Mutations in a minibinder against a mycobacterial DUF7832 protein

The site on this DUF7832 domain-containing protein from Mycobacteriaceae posed a mixed chemical problem. Aromatic side chains lay near acidic loops and exposed backbone, so a binder had to cover nonpolar surface while accommodating charged and hydrogen-bonding groups.

Target sequence: MPIDDAGWHYDTCSEHGLHRDHAATHIGMFFAWLAHHGLANQDNVDIAALLDRSLTPGSFLLQRYCGEIHGFMITTRGWAFSKASYRAYLEMYRHIPIIAQYPVTYAAPDTWDTYDAVAPTIQQTYAVFCAQTE

Starting binder, a helical miniprotein of 63 residues: MTPEQKKVFPQLLFIVKRRLGDQLSPDELFEIFMEDPEKMKGFLSDEEAFIAFIREFIRRRDQ

The predicted pose of the binder on its target:
């Protein structure tokens, strides 16, 4: 069972007149954060395009991993964090100012500016996770 | 995975998703791939052989 799957969101994107690629934006932002913080499994996933920003986070996930985050892509700790905190991330995501300005969260752009606005929220959920498991 | 294997696996994953949808999960394909990466690399040149191989795996899994 993946952490999330862009395909689960395609109908919602279509209902709001959005291209299906918008389904992966919030998922890609989360994986890009995992990649930048040692929680992506670099033995199995080439994250260079996320580290040098040559692909946007949503596009990376769509082009390389079908818009899905699966267990082989993340470390044991990354998996534990994701399972404990991903729902909280989604709830907080919708309230981030760059996201909240849109009528639906899927409309937010897949850009590194969006990532920079989102990453502090993911970092905050990670700090809570660490405090609870330490 | 070697750097080459990290380039091969996503290509096989896209073939599975296109031809078989969710019949095989990416984690299942990862396990299959790591058992014999050179065999799996060979399937890039013969998509029909690859799909036949995966369908046989699925058939045995589901028995």
């Amino acid at each position: 069972m993946p952490i999330d799957d862009a395909g689960w969101h395609y109908d919602t994107c279509s209902e709001h007149g959005l291209h299906r690629d918008h389904a992966a934006t919030h998922i890609g932002m989360f994986f890009a954060w995992l990649a930048h913080h040692g929680l992506a499994n670099q033995d199995n996933v080439d994250i260079a395009a996320l580290l040098d920003r040559s692909l946007t986070p949503g596009s990376f996930l769509l082009q390389r991993y079908c818009g899905e985050i699966h267990g082989f892509m993340i470390t044991t700790r990354g998996w534990a964090f994701s399972k404990a905190s991903y729902r909280a991330y989604l709830e907080m995501y919708r309230h981030i100012p760059i996201i909240a300005q849109y009528p639906v969260t899927y409309a937010a752009p897949d850009t590194w500016d969006t990532y920079d606005a989102v990453a502090p929220t993911i970092q905050q959920t990670y700090a809570v996770f660490c405090a609870q498991t330490e | 995975m070697t750097p080459e294997q990290k380039k091969v696996f996503p290509q096989l994953l896209f073939i599975v998703k296109r031809r078989l949808g969710d019949q095989l999960s990416p984690d299942e394909l990862f396990e299959i791939f790591m058992e014999d990466p050179e065999k799996m690399k060979g399937f890039l040149s013969d998509e029909e052989a690859f799909i036949a191989f995966i369908r046989e795996f699925i058939r045995r899994r589901d028995q």

The first two helices of the binder faced the target's Gln42 to Asp46 loop and the stretch from Gln63 to Phe72. Each mutant was built on, and compared with, the best design so far, called the incumbent. All structures and effects on binding were computed, and however reasonable they appear, none was measured.

Mutant 1. F9Y, in the binder's first helix, was predicted to be very harmful. Phe9 had packed against target Phe72. Tyrosine kept that contact and added target Tyr65, while binder Pro10 reached target Arg64. These added contacts did not explain the decline, and the starting design remained the incumbent.

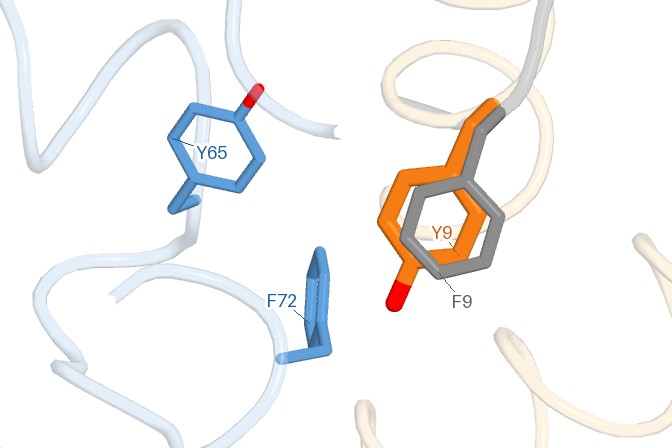
F9Y beside target Tyr65 and Phe72, with the old side chain in gray, the new one in orange and target residues in blue. Throughout, dashed lines are the polar contacts of just the one model drawn; the discussion ignores those that don't recur across predictions.

Mutant 2. F9P with F14Y, both in the first helix, was far inferior by the score. Phe9 had rested on target Phe72, and Phe14 on target Gln63, Arg64 and Cys66, but the mutant could not be placed reliably. Proline lacks a backbone NH and may have disturbed the helix, although its effect was not separated from that of the tyrosine.

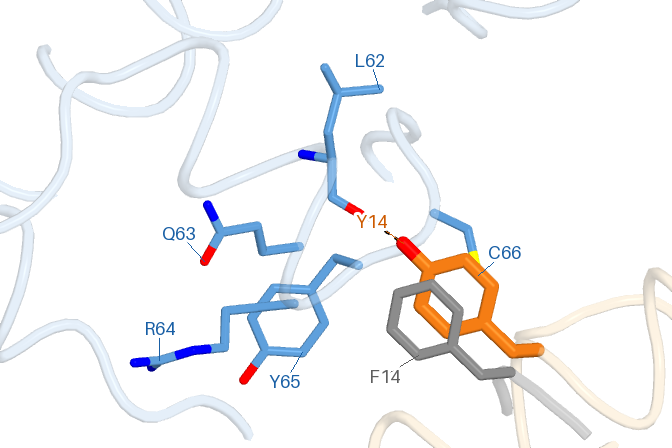
F14Y with target residues Leu62 to Cys66.

Mutant 3. P26S, in the second helix, proved far inferior by the score. Pro26 had lain against target His70. Serine preserved this packing and formed hydrogen bonds to target Glu68 and His70. The contacts gave no clear reason for the loss, though such bonds do not always repay the cost of removing water from polar groups.

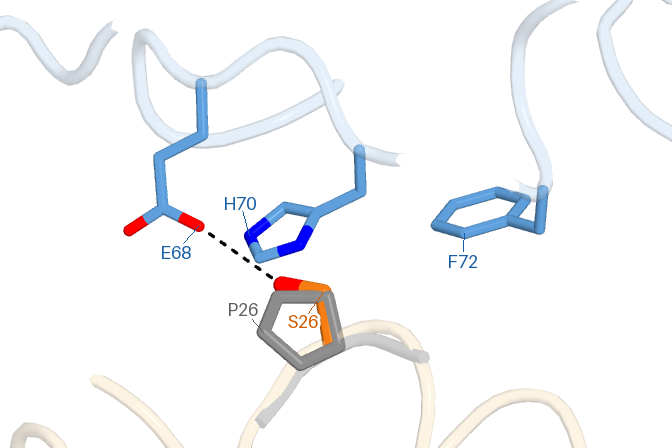
P26S near target Glu68, His70 and Phe72.

Mutant 4. F9Y combined with P26G was predicted to be helpful and became the incumbent. Tyr9 again packed on target Tyr65 and Phe72, and binder Pro10 again met target Arg64. Gly26 only grazed target His70 and Phe72, whereas proline had packed on His70. Because mutant 1 differed only at position 26, the glycine accounted for the recovery in the presence of Tyr9. Removing the proline ring may have let the second helix settle more comfortably.

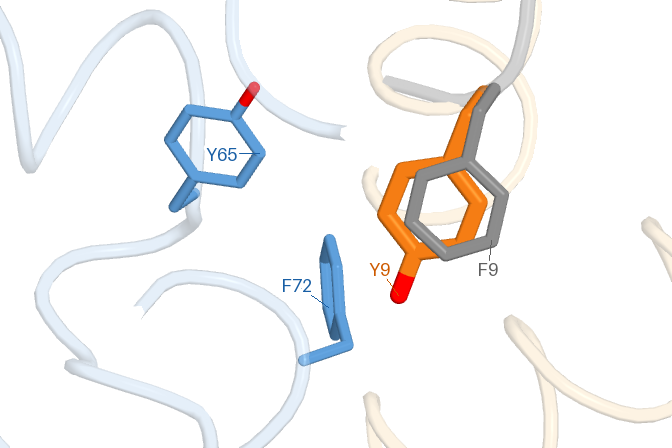
F9Y with target Tyr65 and Phe72.

Mutant 5. K6Q in the first helix, together with G26M, gave a design inferior by the score. Like lysine, Gln6 packed along target Asn44, Val45 and Asp46 and hydrogen-bonded to the Gln42 backbone; it also bonded to the Asp43 backbone. Met26 spread over target Tyr65, Glu68, His70 and Phe72, far beyond the reach of glycine, and binder Phe14 gained packing. However, binder Asp27 lost its hydrogen bonds to the backbone of target Gly71 and Phe72. Crowding by methionine or loss of the lysine's charge could have been responsible.

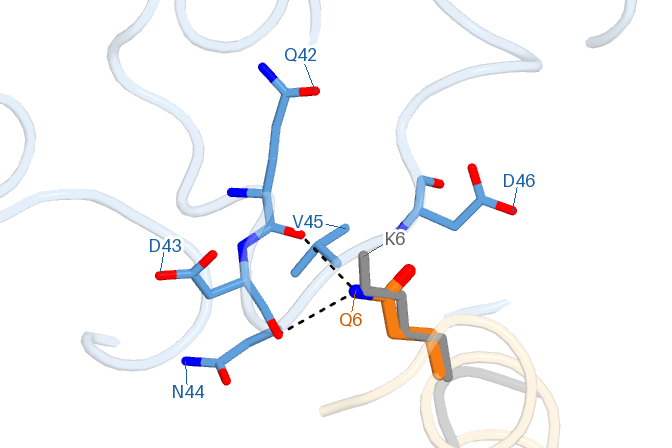
K6Q along the target loop from Gln42 to Asp46.

Mutant 6. K6S alone was predicted to be harmful. Serine made no persistent contact with the target, giving up both the hydrogen bond to the Gln42 backbone and the packing on Asn44, Val45 and Asp46. It was presumably too short to reach this loop, and it offered no positive charge to complement the nearby aspartates.

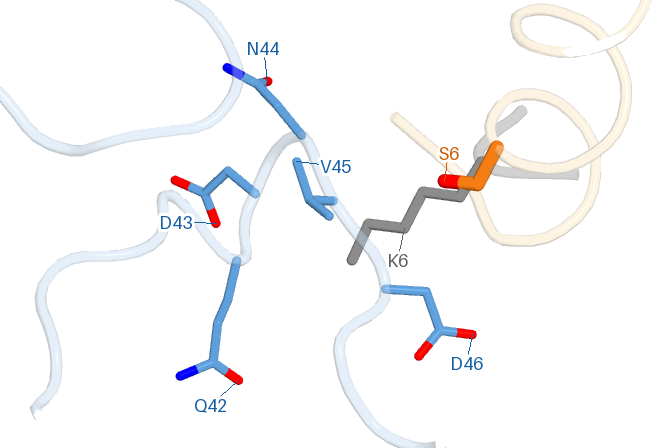
K6S beside target Gln42, Asp43, Asn44, Val45 and Asp46.

Mutant 7. P3S in the first helix and E56A in the fourth were together predicted to be harmless. Neither position held a lasting contact with the target before or after mutation, which probably explained the tolerance. With no advantage gained, the incumbent was retained.

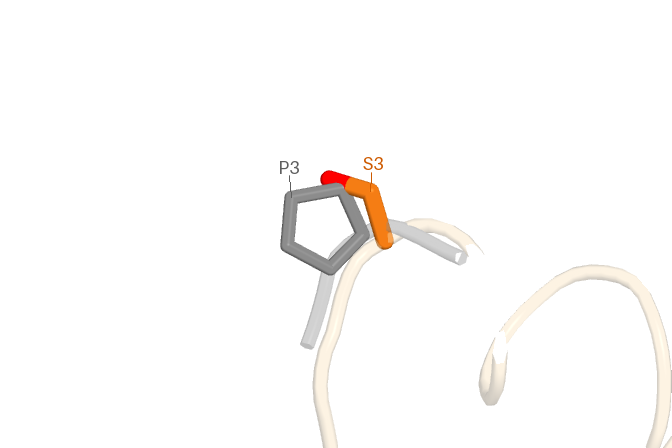
P3S, with no target residue close enough to be drawn.

Mutant 8. For P10M in the first helix with A52E in the fourth, the predicted effect was very harmful. Pro10 had packed on target Arg64, whereas Ala52 had made no regular target contact, and the mutant had no dependable binding geometry. Methionine may have been too long for the space, or glutamate may have unsettled the binder's own fold; the pair could not distinguish these possibilities.

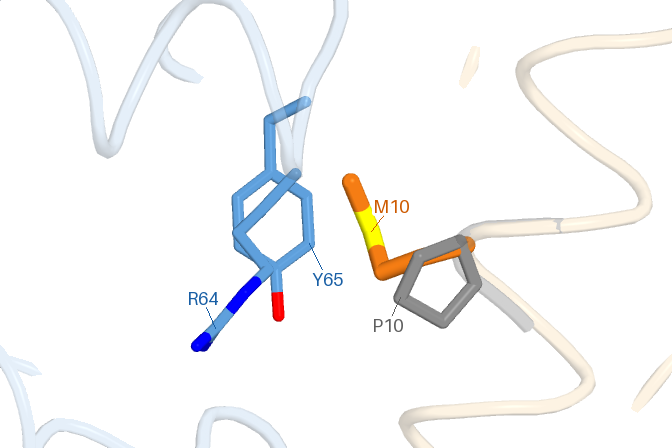
P10M near target Arg64 and Tyr65, with the mutant laid onto the incumbent's pose.

Mutant 9. F30D, in the second helix, was far inferior by the score. Phe30 had packed on target Asn44 and Phe72, and with aspartate no trustworthy complex emerged. A short, charged side chain was probably a poor substitute for a ring against Phe72, particularly at an already acidic site.

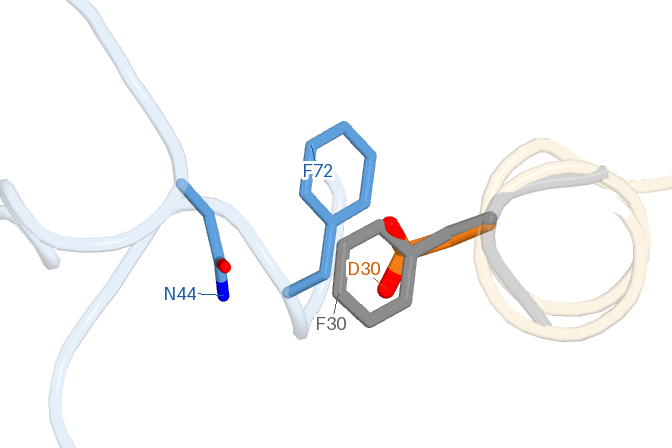
F30D near target Asn44 and Phe72, superimposed on the incumbent's pose.

Mutant 10. L13M, in the first helix, left the score about level. Methionine packed on target Tyr65 and Cys66 as leucine had, consistent with an exchange between similar nonpolar residues. Binder Lys17 gained a salt bridge to target Asp5, and binder Asp27 gained packing on target Gly71, but the mutant did not displace the incumbent.

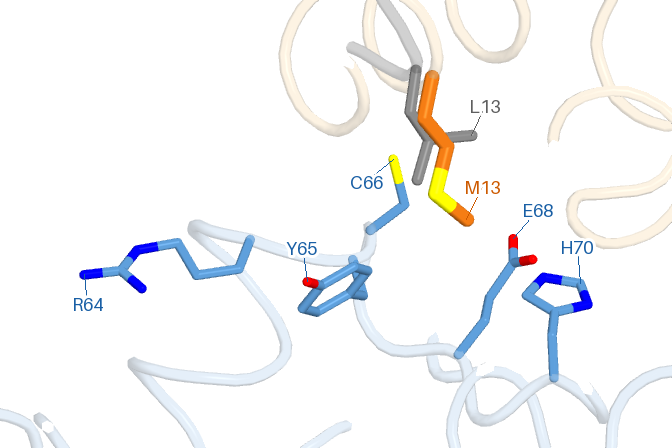
L13M among target Arg64, Tyr65, Cys66, Glu68 and His70.

Mutant 11. L13N with D22F, the latter in the loop between the first two helices, was predicted to be strongly harmful. Leu13 had covered target Tyr65 and Cys66, and Asp22 had sat near the like charges of target Asp5 and Glu68. The mutant could not be positioned with confidence. Any relief of repulsion may have been outweighed by a polar amide at a nonpolar contact, or by a bulky ring in the loop.

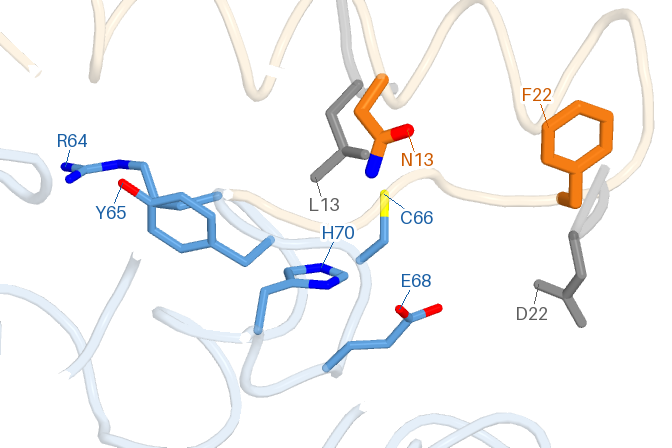
L13N and D22F, overlaid on the incumbent's pose, with target Arg64, Tyr65, Cys66, Glu68 and His70.

Mutant 12. K6A paired with F14Y was far inferior by the score. Alanine lost the lysine's hydrogen bond and packing along the target's Gln42 to Asp46 loop. Position 14 only brushed target Cys66 with either ring, and binder Asp27 gained packing on target Gly71. The vacated loop recalled mutant 6, but the larger decline here could also have involved the tyrosine.

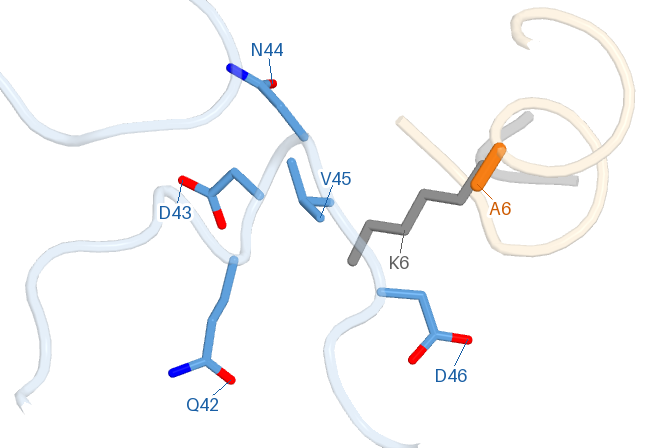
K6A opposite target residues Gln42 to Asp46.

Mutant 13. Y9M was superior by the score and was carried forward with Gly26. Methionine kept the contact with target Phe72 but gave up the one with Tyr65. Binder Pro10 left target Arg64, while binder Phe14 regained its packing on target Gln63, Arg64 and Cys66. A flexible, nonpolar side chain may have allowed the first helix to seat better along its length.

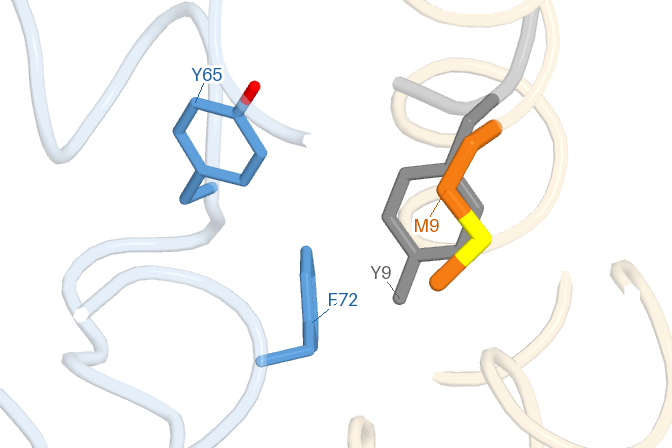
Y9M next to target Tyr65 and Phe72.

Mutant 14. F30L was predicted to be harmful. Leucine still packed on target Phe72 but no longer reached Asn44, and binder Asp27 lost its hydrogen bond to the backbone of target Gly71. Nonpolar character alone appeared insufficient, perhaps because spanning both target residues required the larger, flat ring.

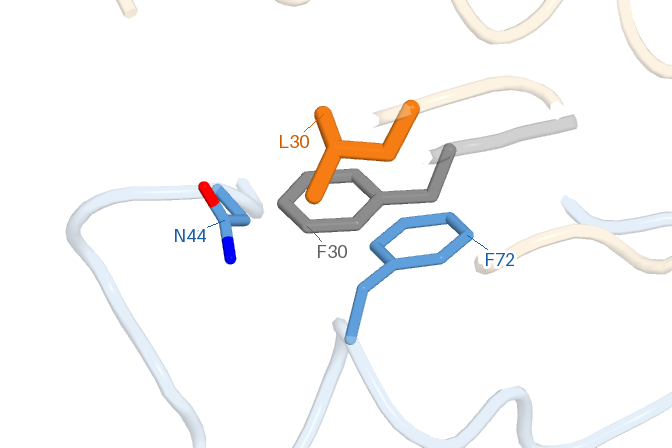
F30L with target Asn44 and Phe72.

Mutant 15. K17H in the first helix, combined with G26T, came out far inferior by the score. Lys17 had formed salt bridges with target Asp5 and Glu68 and packed on Cys66, while Gly26 had scarcely met target His70 and Phe72. No reliable arrangement was found for the mutant. Histidine, shorter and mostly neutral, was unlikely to sustain the salt bridges, and branched threonine may have crowded position 26, but neither was tested alone.

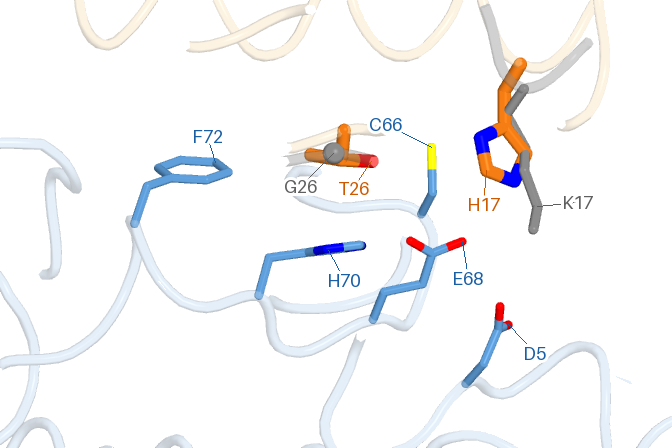
K17H and G26T, placed on the incumbent's pose, with target Asp5, Cys66, Glu68, His70 and Phe72.

Mutant 16. L13M, now made alongside Met9, was predicted to be helpful and entered the incumbent. Leu13 had packed on target Tyr65, Cys66 and His70, whereas Met13 lay against Tyr65 and Phe72. The same mutation had been neutral in mutant 10, where position 9 was tyrosine. Replacing that ring may have opened a path for the unbranched Met13 to reach Phe72.

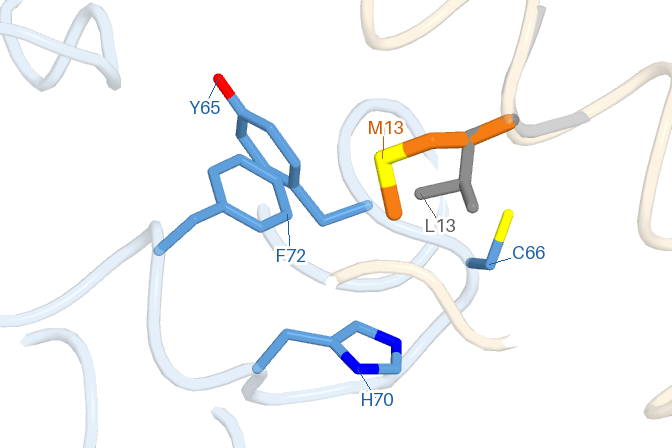
L13M with target Tyr65, Cys66, His70 and Phe72.

Mutant 17. F30V was far inferior by the score and was not retained. Valine kept the contact with target Phe72 but lost Asn44, and binder Asp27 no longer packed on target His70. Being smaller than leucine and less suited to a helix, valine plausibly worsened the shortfall seen in mutant 14.

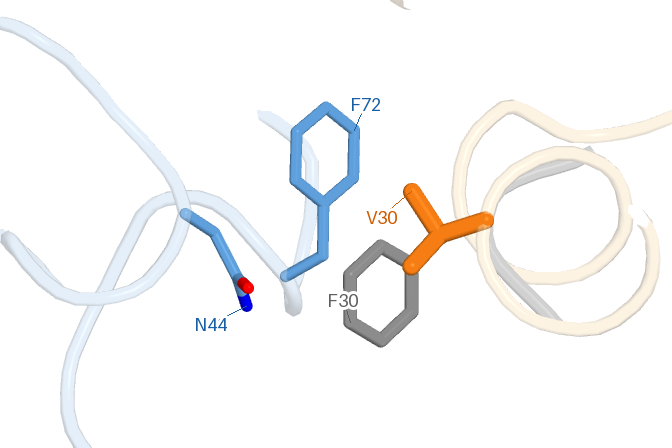
F30V beside target Asn44 and Phe72.

The best design was mutant 16, which carried F9M, L13M and P26G relative to the start. It was far superior to the starting design by the score, and its interface was predicted with confidence.

Final sequence: MTPEQKKVMPQLMFIVKRRLGDQLSGDELFEIFMEDPEKMKGFLSDEEAFIAFIREFIRRRDQ

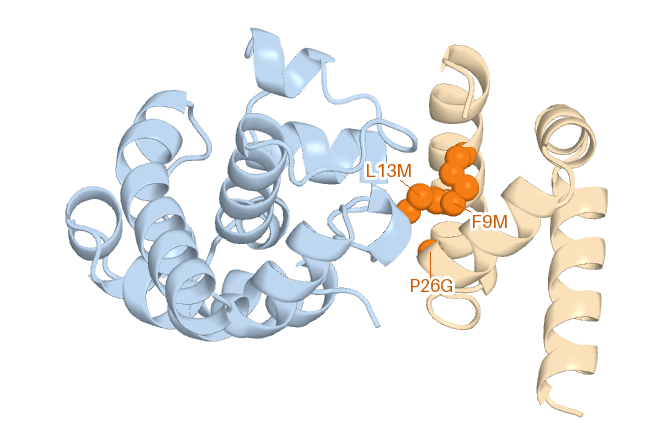
The whole final complex, with the target in pale blue, the binder in pale orange and the side chains that differ from the start as orange spheres.

The predictions favored a nonpolar cluster around target Tyr65 and Phe72. Flexible methionines at binder positions 9 and 13 served it best, with the benefit at 13 depending on the residue at 9. Position 30 called for phenylalanine, which spanned target Asn44 and Phe72; smaller or charged replacements were all disfavored. Pro10 and Phe14 completed the packing along target Gln63 to Cys66, although neither was varied alone.

Around this cluster, the predictions favored a long, basic residue at binder position 6 for the target's Gln42 to Asp46 loop. On weaker evidence, they also favored Lys17 between target Asp5 and Glu68. Position 26 did best as glycine, and neighboring Asp27 hydrogen-bonded to the backbone of target Gly71 and Phe72. The changes to avoid were shortening Lys6 or Phe30 and, judging partly from double mutants, adding bulk at 26 or polarity at 13. Additional contacts alone did not ensure stronger predicted binding.